The binder covers a surface of a Eubacteriales site-specific integrase made of several helices and neighbouring loops. Aromatic and aliphatic side chains lie there among charged and polar ones, and the loops expose backbone groups. The binder is a helical miniprotein of 64 residues. All structures and binding effects here are model predictions, and experiments might show otherwise.

Target sequence: MKLKDAIEEWLDELDIEKASKETIRAYTNSLKVFSKYMCDSTKLDNIKAIHIKEFAKFNKERGLKIKTQNGHISIISVLYTYLVDEVIVSKNLGYSVKLVNGNDKKEIEVLPKIKLKH

Starting binder: MSRETYKRAFDELLENRLDNSGYDDSEREEIRRIGDKIFEEKGIDANLLIDDVFDIFEKIKKAQ

In silico complex, binder last:
């Protein structure tokens, strides 16, 4: 089963279960980032704890706020709770990453580099 | 997935944050009570609100 298909199945389930539009949007946006990071064709069987740890590191290194970093990992954990509940996978890989207890640090937003085309 | 399964997911996320947090047992119990109230009110939408549980606790603690 591909990761992309598993995500779509769970998001459809959330809609049936009447999760708020805000929840569905947040989960969709977050899981789109994860799916792109892993590649569209990735199968669930090929995803290991190290990949989740690498994704967490990628989010930290690109300067995401702590709450956003935690949001991505939390959402992956709930996706994997669904996948374990459906007996699609045997283990919740989201638990391989510790959520960060952070004070609200002021993080200076890094302005995007302006691309100049000649 | 059932409401009970979403509650387990919520509690696991909360415990993940509490692990190595430095909160004492009394503080952890109050945080869990706040979490239970948030899940009771928000249901399956509560899993995005883990940080809010901690923010609420810290506000209450600071007001004391």
């Amino acid at each position: 089963m591909k990761l992309k298909d598993a995500i779509e199945e769970w998001l459809d389930e959330l809609d049936i279960e009447k999760a708020s539009k805000e929840t569905i949007r947040a989960y969709t946006n977050s899981l789109k980032v994860f799916s792109k990071y892993m590649c569209d064709s990735t199968k669930l069987d090929n995803i290991k704890a190290i990949h989740i740890k690498e994704f967490a590191k990628f989010n930290k290194e690109r300067g995401l706020k702590i709450k956003t970093q935690n949001g991505h990992i939390s959402i992956i954990s709930v996706l994997y709770t669904y996948l374990v509940d459906e007996v699609i996978v045997s283990k919740n890989l989201g638990y391989s990453v510790k959520l960060v207890n952070g004070n609200d640090k002021k993080e200076i937003e890094v302005l995007p580099k302006i691309k100049l085309k000649h | 997935m059932s409401r009970e399964t979403y509650k387990r997911a919520f509690d696991e996320l909360l415990e993940n944050r509490l692990d190595n947090s430095g909160y004492d047992d009394s503080e952890r119990e109050e945080i869990r009570r706040i979490g239970d109230k948030i899940f009771e009110e928000k249901g399956i939408d509560a899993n995005l609100l883990i940080d809010d549980v901690f923010d609420i606790f810290e506000k209450i603690k600071k007001a004391q």

Each design mutates the template, the best binder so far, and is compared with it.

What does R17M+L48P+D55E do to the starting binder? In the first helix, Arg17 rests on the target's Leu99 and hydrogen-bonds to its Val100 backbone. In the third, Leu48 lies against the target's Thr23, Tyr27 and Ile75, and Asp55 forms a salt bridge with its Lys67. The design ranks higher and becomes the template. Met17 lies along the target's Leu99 and Asn101, Pro48 keeps Tyr27, and Glu55 only grazes Lys67. New hydrogen bonds join the binder's Gly22, Tyr23 and Asp51 to the target's Asp104, Asn101 and Asn70, respectively. These may outweigh the losses, though no single mutation can be credited.

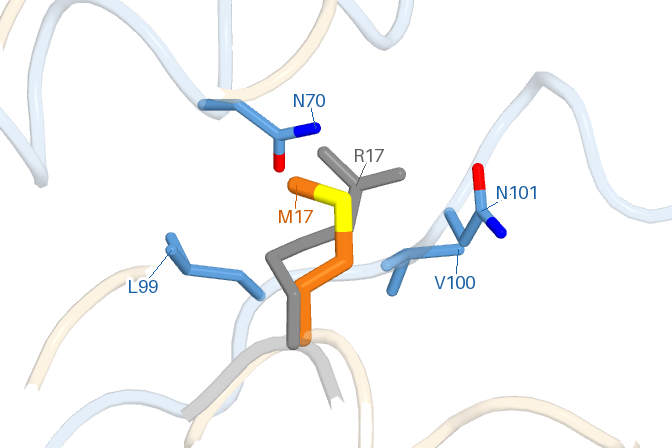
R17M near Leu99, Val100 and Asn101, with the old side chain gray, the new one orange and target residues blue. Each close-up shows one of several predicted models, with close polar atoms joined by dashes; the text counts only contacts that most of the models share.

How does G22D+D45F fare? The backbone of the binder's loop residue Gly22 bonds to the target's Asp104, while Asp45, in the third helix, hydrogen-bonds to the target's Ser20 and Thr23. The calculation strongly disfavors the pair. Asp22 hardly reaches Asp104, and Phe45 merely leans on Thr23. A phenyl ring cannot replace a carboxylate as a partner for hydroxyl and backbone groups, which plausibly explains much of the drop.

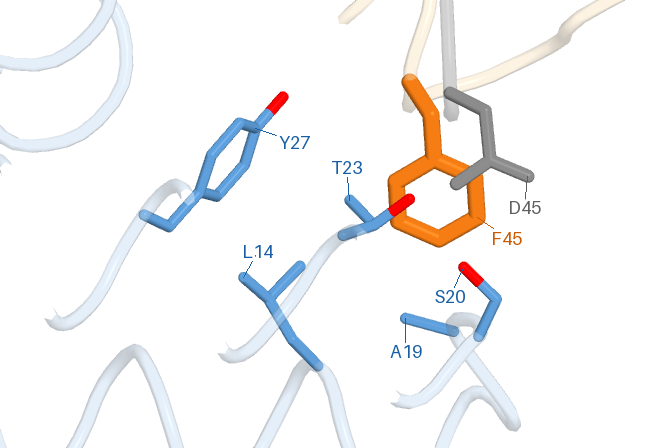
D45F beside the target's Ala19, Ser20 and Thr23.

What happens with Y6M+E12Q, both in the first helix? Tyr6 sits against the target's Trp10 and Glu17, hydrogen-bonding to the latter, and Glu12 touches the target's Tyr95. This design ranks far lower. Gln12 still meets Tyr95, but Met6 contacts the target's Val78 in place of the old partners. Methionine has neither a ring nor a hydroxyl, making position 6 the likelier cause.

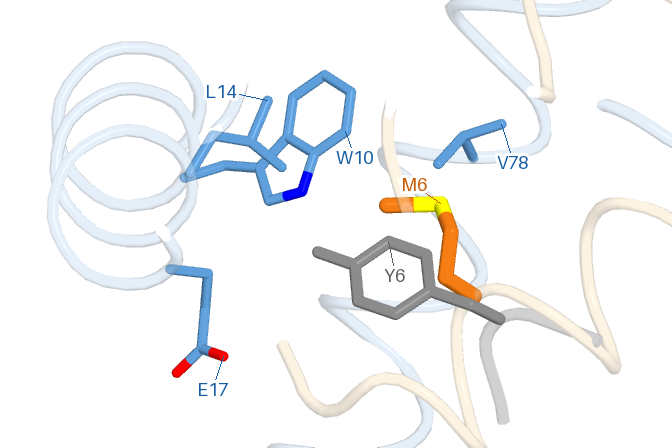
Y6M among the target's Trp10, Leu14, Glu17 and Val78.

Does A46Q+N47S suit the third helix? Ala46 has no lasting contact with the target, whereas Asn47 rests on its Val78. The change is predicted to be severely damaging. The design has no reliably modelled placement on the target, so contacts cannot explain the result or separate the two mutations.

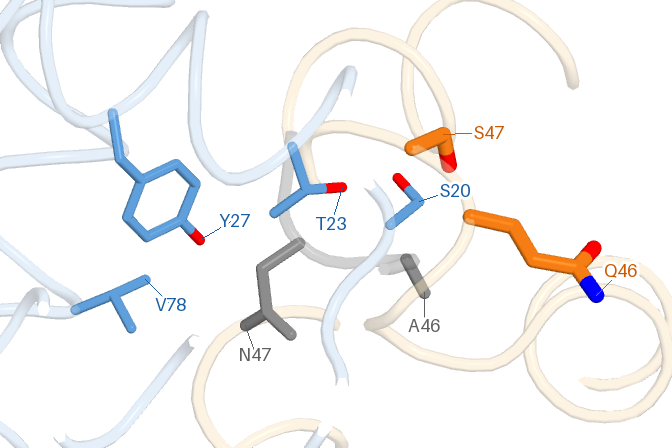
A46Q+N47S, overlaid on the template's pose, near the target's Thr23, Tyr27 and Val78.

What about R8K+F54L+E58G? Arg8, in the first helix, makes no stable target contact, while Phe54 and Glu58, in the third, lie against the target's Asn101 and Asn103. The design ranks lower. Lys8 stays out of contact, Leu54 only brushes the target loop, and Gly58 lets go. The binder gains backbone bonds to the target's Lys98 but loses bonds to Leu99 and Asp104. Shorter side chains probably support this loop less well, and glycine may also loosen the helix.

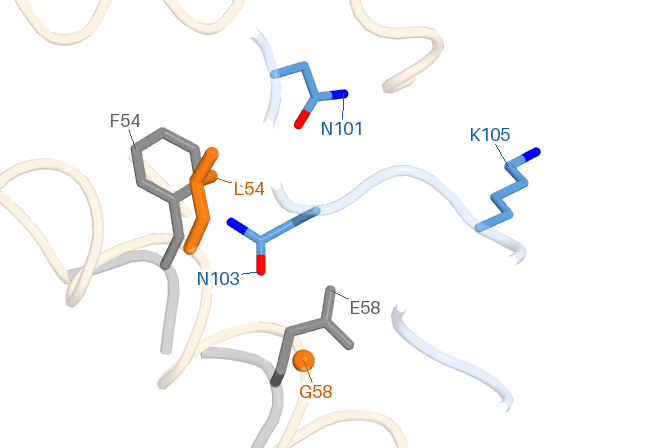
F54L+E58G facing the target's Asn101, Asn103 and Lys105.

Where does Y6I+M17Y lead? Tyr6 holds the target's Trp10 and Glu17, and Met17 lies on its Leu99 and Asn101. The combination is heavily disfavored. Tyr17 extends its reach to the target's Asn70 and Val100, but Ile6 has no consistent contact. The broader footprint at 17 apparently cannot make up for the missing tyrosine at 6, although the new ring could carry its own cost.

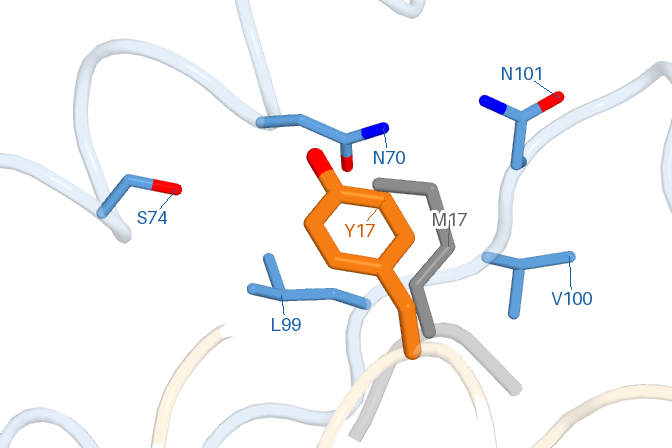
M17Y beside the target's Asn70, Leu99, Val100 and Asn101.

How is A9G+E12D+E55R received? In the first helix, Ala9 touches the target's Thr81 and Glu12 its Tyr95, while Glu55 skims its Lys67 and Asn103. The design ranks much lower. Asp12 gains a hydrogen bond to Tyr95, but Gly9 scarcely meets Thr81 and Arg55 only grazes Asn103. The binder's Tyr23 also loses its bond to the target's Asn101. Likely costs include removing a snug, helix-favoring methyl group and placing a positive charge near Lys67.

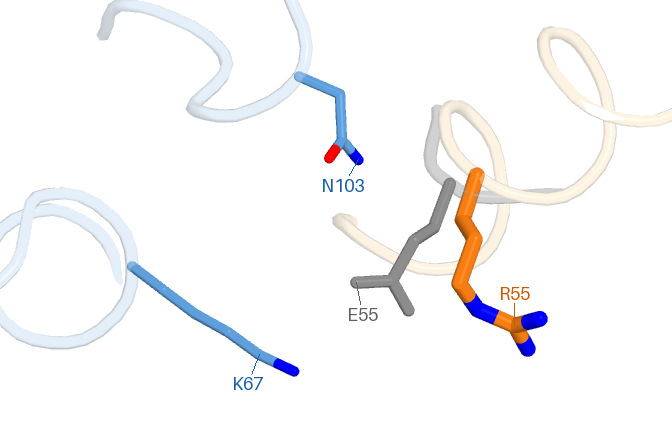
E55R near the target's Lys67 and Asn103.

What follows from M1V+N20F+E58R? Met1, at the binder's tip, nestles against the target's Trp10, Thr81, Tyr82 and Asp85, with backbone bonds to Glu13 and Glu17. Asn20, in the first helix, touches the target's Lys98 and bonds to its Leu99 backbone, and Glu58 meets its Asn103. The set is predicted to be highly damaging. Val1 touches just the target's Tyr82 and Glu86, and Phe20 and Arg58 make only glancing contact. Valine probably lacks the needed reach, and phenylalanine cannot supply the amide's hydrogen bond.

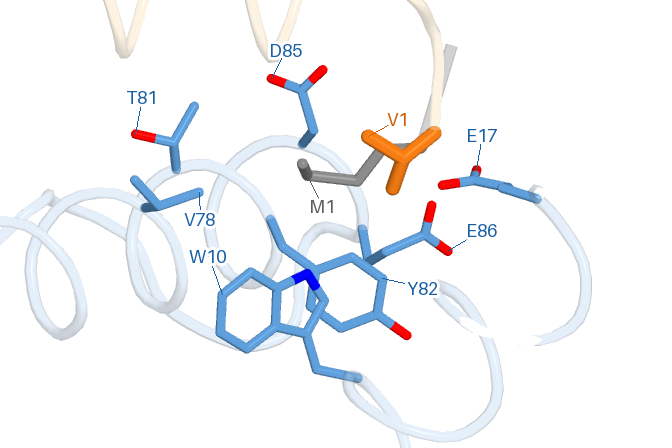
M1V near the target's Trp10, Thr81, Tyr82 and Glu86.

What is the effect of I44V+P48V+D51Y? The binder's loop residue Ile44 lies on the target's Glu17 and Ala19, and Pro48 on its Tyr27. Asp51, in the third helix, touches the target's Lys67 and bonds to its Asn70. This design ranks far below the template. Val44 keeps only Ala19, Val48 adds the target's Thr23, and Tyr51 retains the aspartate's partners. However, the binder's Asp52 loses its salt bridge to Lys67, and its Tyr23 the bond to Asn101. Trading a negative charge for bulk beside the lysine may contribute.

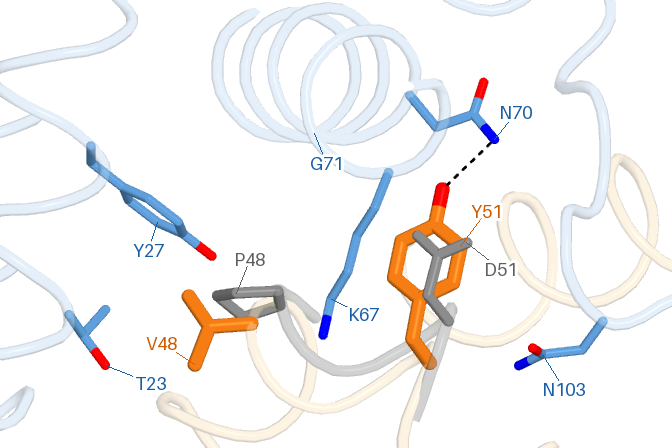
P48V+D51Y against the target's Thr23, Tyr27, Lys67 and Asn70.

How does N16Q+S21N compare? Asn16, in the first helix, hydrogen-bonds to the backbone of the target's Val97 and Leu99, while Ser21, in the following loop, barely reaches its Asn101 and Asp104. The calculation disfavors the pair. Asn21 gains a bond to the Asn101 backbone, but Gln16 loses the backbone bonds and the binder's Gly22 releases Asp104. Glutamine's extra methylene probably carries the amide out of register with the target loop.

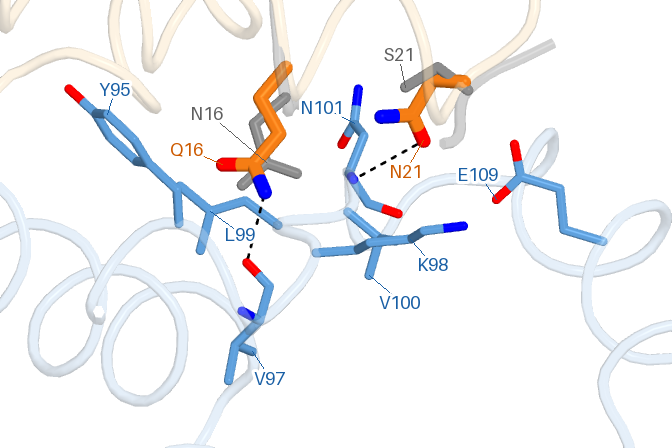
N16Q+S21N along the target's Val97, Leu99, Val100 and Asn101.

What does Y23F+I44P+F54Y bring? The binder's loop residue Tyr23 hydrogen-bonds to the target's Asn101, which Phe54 also touches, and Ile44 lies on the target's Glu17 and Ala19. The design ranks far lower. The binder shifts, with Phe23 meeting the target's Ile108, Pro44 losing contact, and Tyr54 touching Lys67 and bonding to Asn70. Losing both the hydroxyl at 23 and the packing at 44 may unseat it, but the shift makes individual effects hard to read.

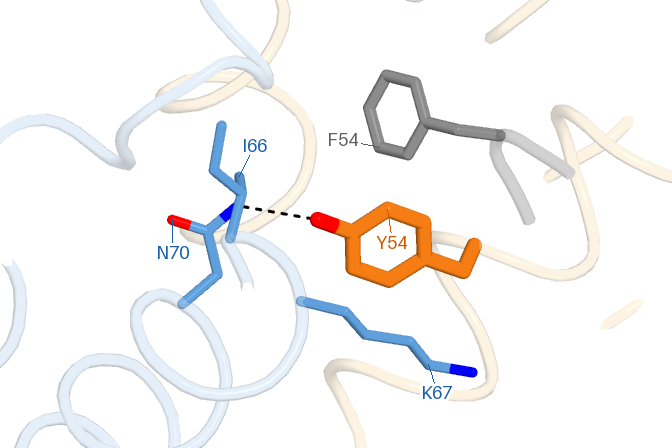
F54Y near the target's Ile66, Lys67 and Asn70, with the template overlaid on the new pose.

And F54L+E58K? Again the starting points are Phe54 on the target's Asn101 and Glu58 on its Asn103. This pair is predicted to be damaging. Lys58 forms a salt bridge with the target's Asp104, but Leu54 has no lasting contact. The binder's Met17 also leaves Asn101, and its Asn20 loses the Leu99 bond. Both designs with Leu54 fall behind, suggesting that the ring helps seat the target loop, though both also replace Glu58.

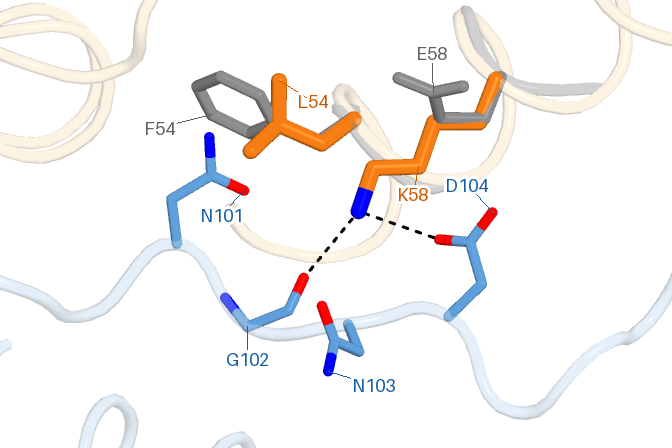
F54L+E58K near the target's Asn101, Asn103 and Asp104, with the template overlaid on the new pose.

What comes of E12Q+P48L? Glu12 rests on the target's Tyr95, and Pro48 on its Tyr27. The calculation favors this design, which becomes the template. Gln12 adds a hydrogen bond to Tyr95, and the restored Leu48 again spans the target's Thr23, Tyr27 and Ile75. Leucine offers more nonpolar surface than proline and generally suits a helix better, so either mutation could help. The result also points toward Y6M as the problem in the earlier design containing E12Q.

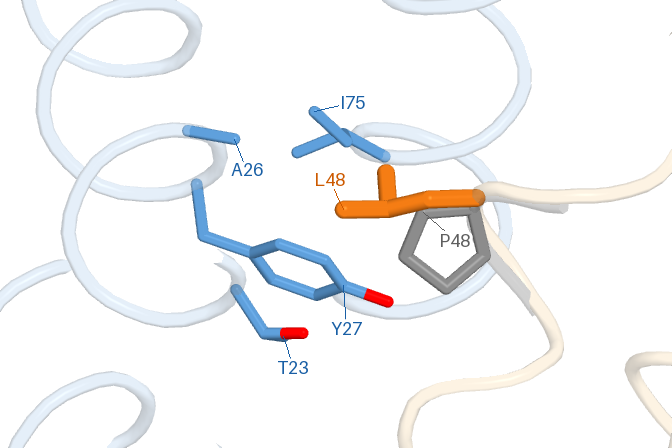
P48L against the target's Thr23, Ala26, Tyr27 and Ile75.

What does the calculation make of L13W+N47L? Leu13, in the first helix, lies between the target's Ser74 and Leu99, and Asn47 touches its Val78. The design ranks much lower. Trp13 reaches further, to the target's Ile73 and Tyr95, and bonds to Ser77, while Leu47 adds Ser74. Yet the binder's Asn16 and Ser21 lose hydrogen bonds to the target's Leu99 and Asn101. The large indole may wedge that loop away, and losing the amide at 47 could matter too.

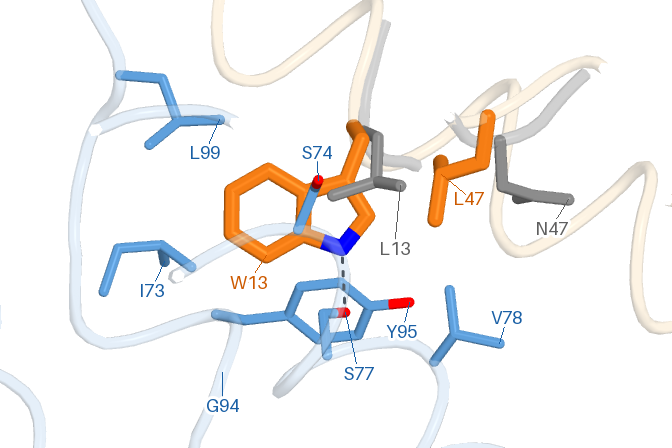
L13W+N47L among the target's Ser74, Ser77, Val78, Tyr95 and Leu99.

How does Y6V+E55D perform? Tyr6 still engages the target's Trp10 and Glu17, while Glu55 only brushes its Asn103. The pair is strongly disfavored. Asp55 forms a salt bridge with the target's Lys67, as the binder's Asp52 loses its own, and bonds to Asn103. Val6 makes no stable contact. Like methionine and isoleucine before it, valine lacks the ring and hydroxyl, which are the likely missing ingredients.

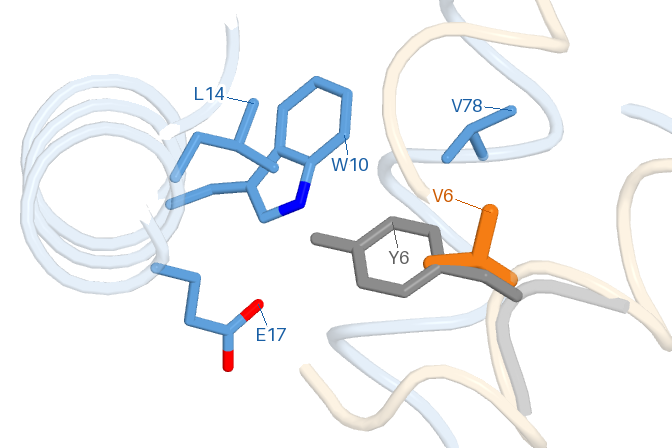
Y6V near the target's Trp10, Leu14, Glu17 and Val78.

What happens with L13N+G22D? Leu13 lies against the target's Ser74 and Leu99, and the Gly22 backbone bonds to its Asp104. The change is predicted to be advantageous and is carried forward. Asn13 keeps both neighbours and adds a hydrogen bond to the Ser74 backbone, while Asp22 just skims the target's Asp104, Lys105 and Lys106. A compact amide may suit this partly polar site, though its effect is not isolated. Since G22D also appears here, D45F looks more responsible for the earlier drop.

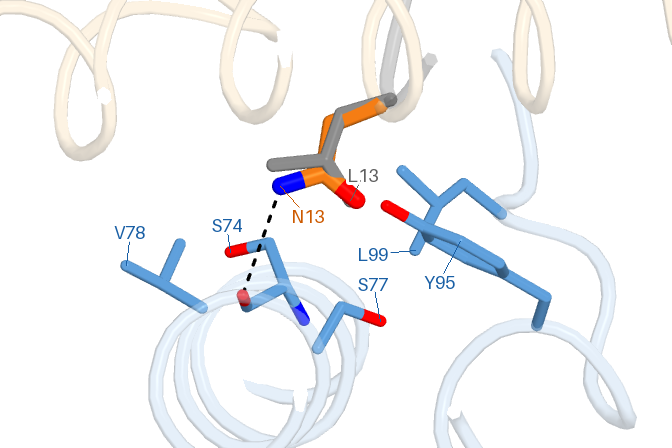
L13N among the target's Ser74, Ser77, Tyr95 and Leu99.

This design is the best overall. It carries E12Q+L13N+R17M+G22D+D55E, ranks far higher than the starting binder, and has a confidently predicted interface.

Final binder: MSRETYKRAFDQNLENMLDNSDYDDSEREEIRRIGDKIFEEKGIDANLLIDDVFEIFEKIKKAQ

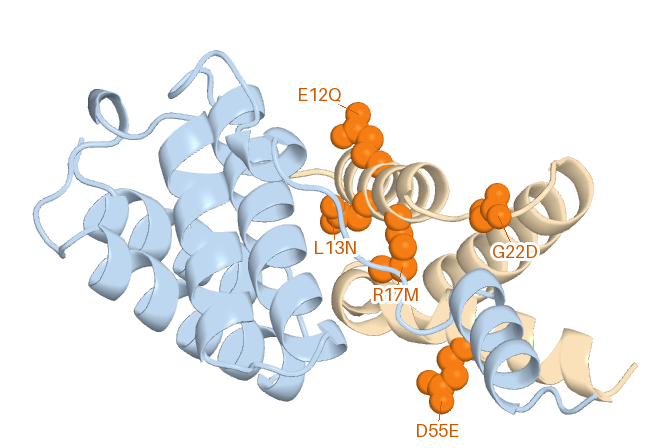
The final complex, with the target pale blue, the binder pale orange and side chains that differ from the start as orange spheres.

What does this target want from a binder? With the caution that mutations always come in groups, the predictions favor tyrosine at 6, packing on the target's Leu14 and Val78 and bonding to Glu17, supported by a long Met1 and a small Ala9 near Thr81. They favor amides at 12, 13, 16 and 20, which bond to the target's Tyr95 and to the backbone of Ser74, Val97 and Leu99. The binder's Met17 and Phe54 cushion the target's Asn101, and the hydroxyl-bearing Ser21 and Tyr23 bond to it.

In and just before the third helix, the predictions favor Asp45 for the target's Ser20 and Thr23, Asn47 and Leu48 for Tyr27, Ile44 for Ala19, and acids at 51, 52 and 55 around Lys67. They disfavor designs that replace Tyr6, put aromatic bulk at 13, 20, 45 or 51, lengthen Asn16, shrink Phe54 or bring a positive charge to 55. Added contacts count for little when established hydrogen bonds are lost to make them.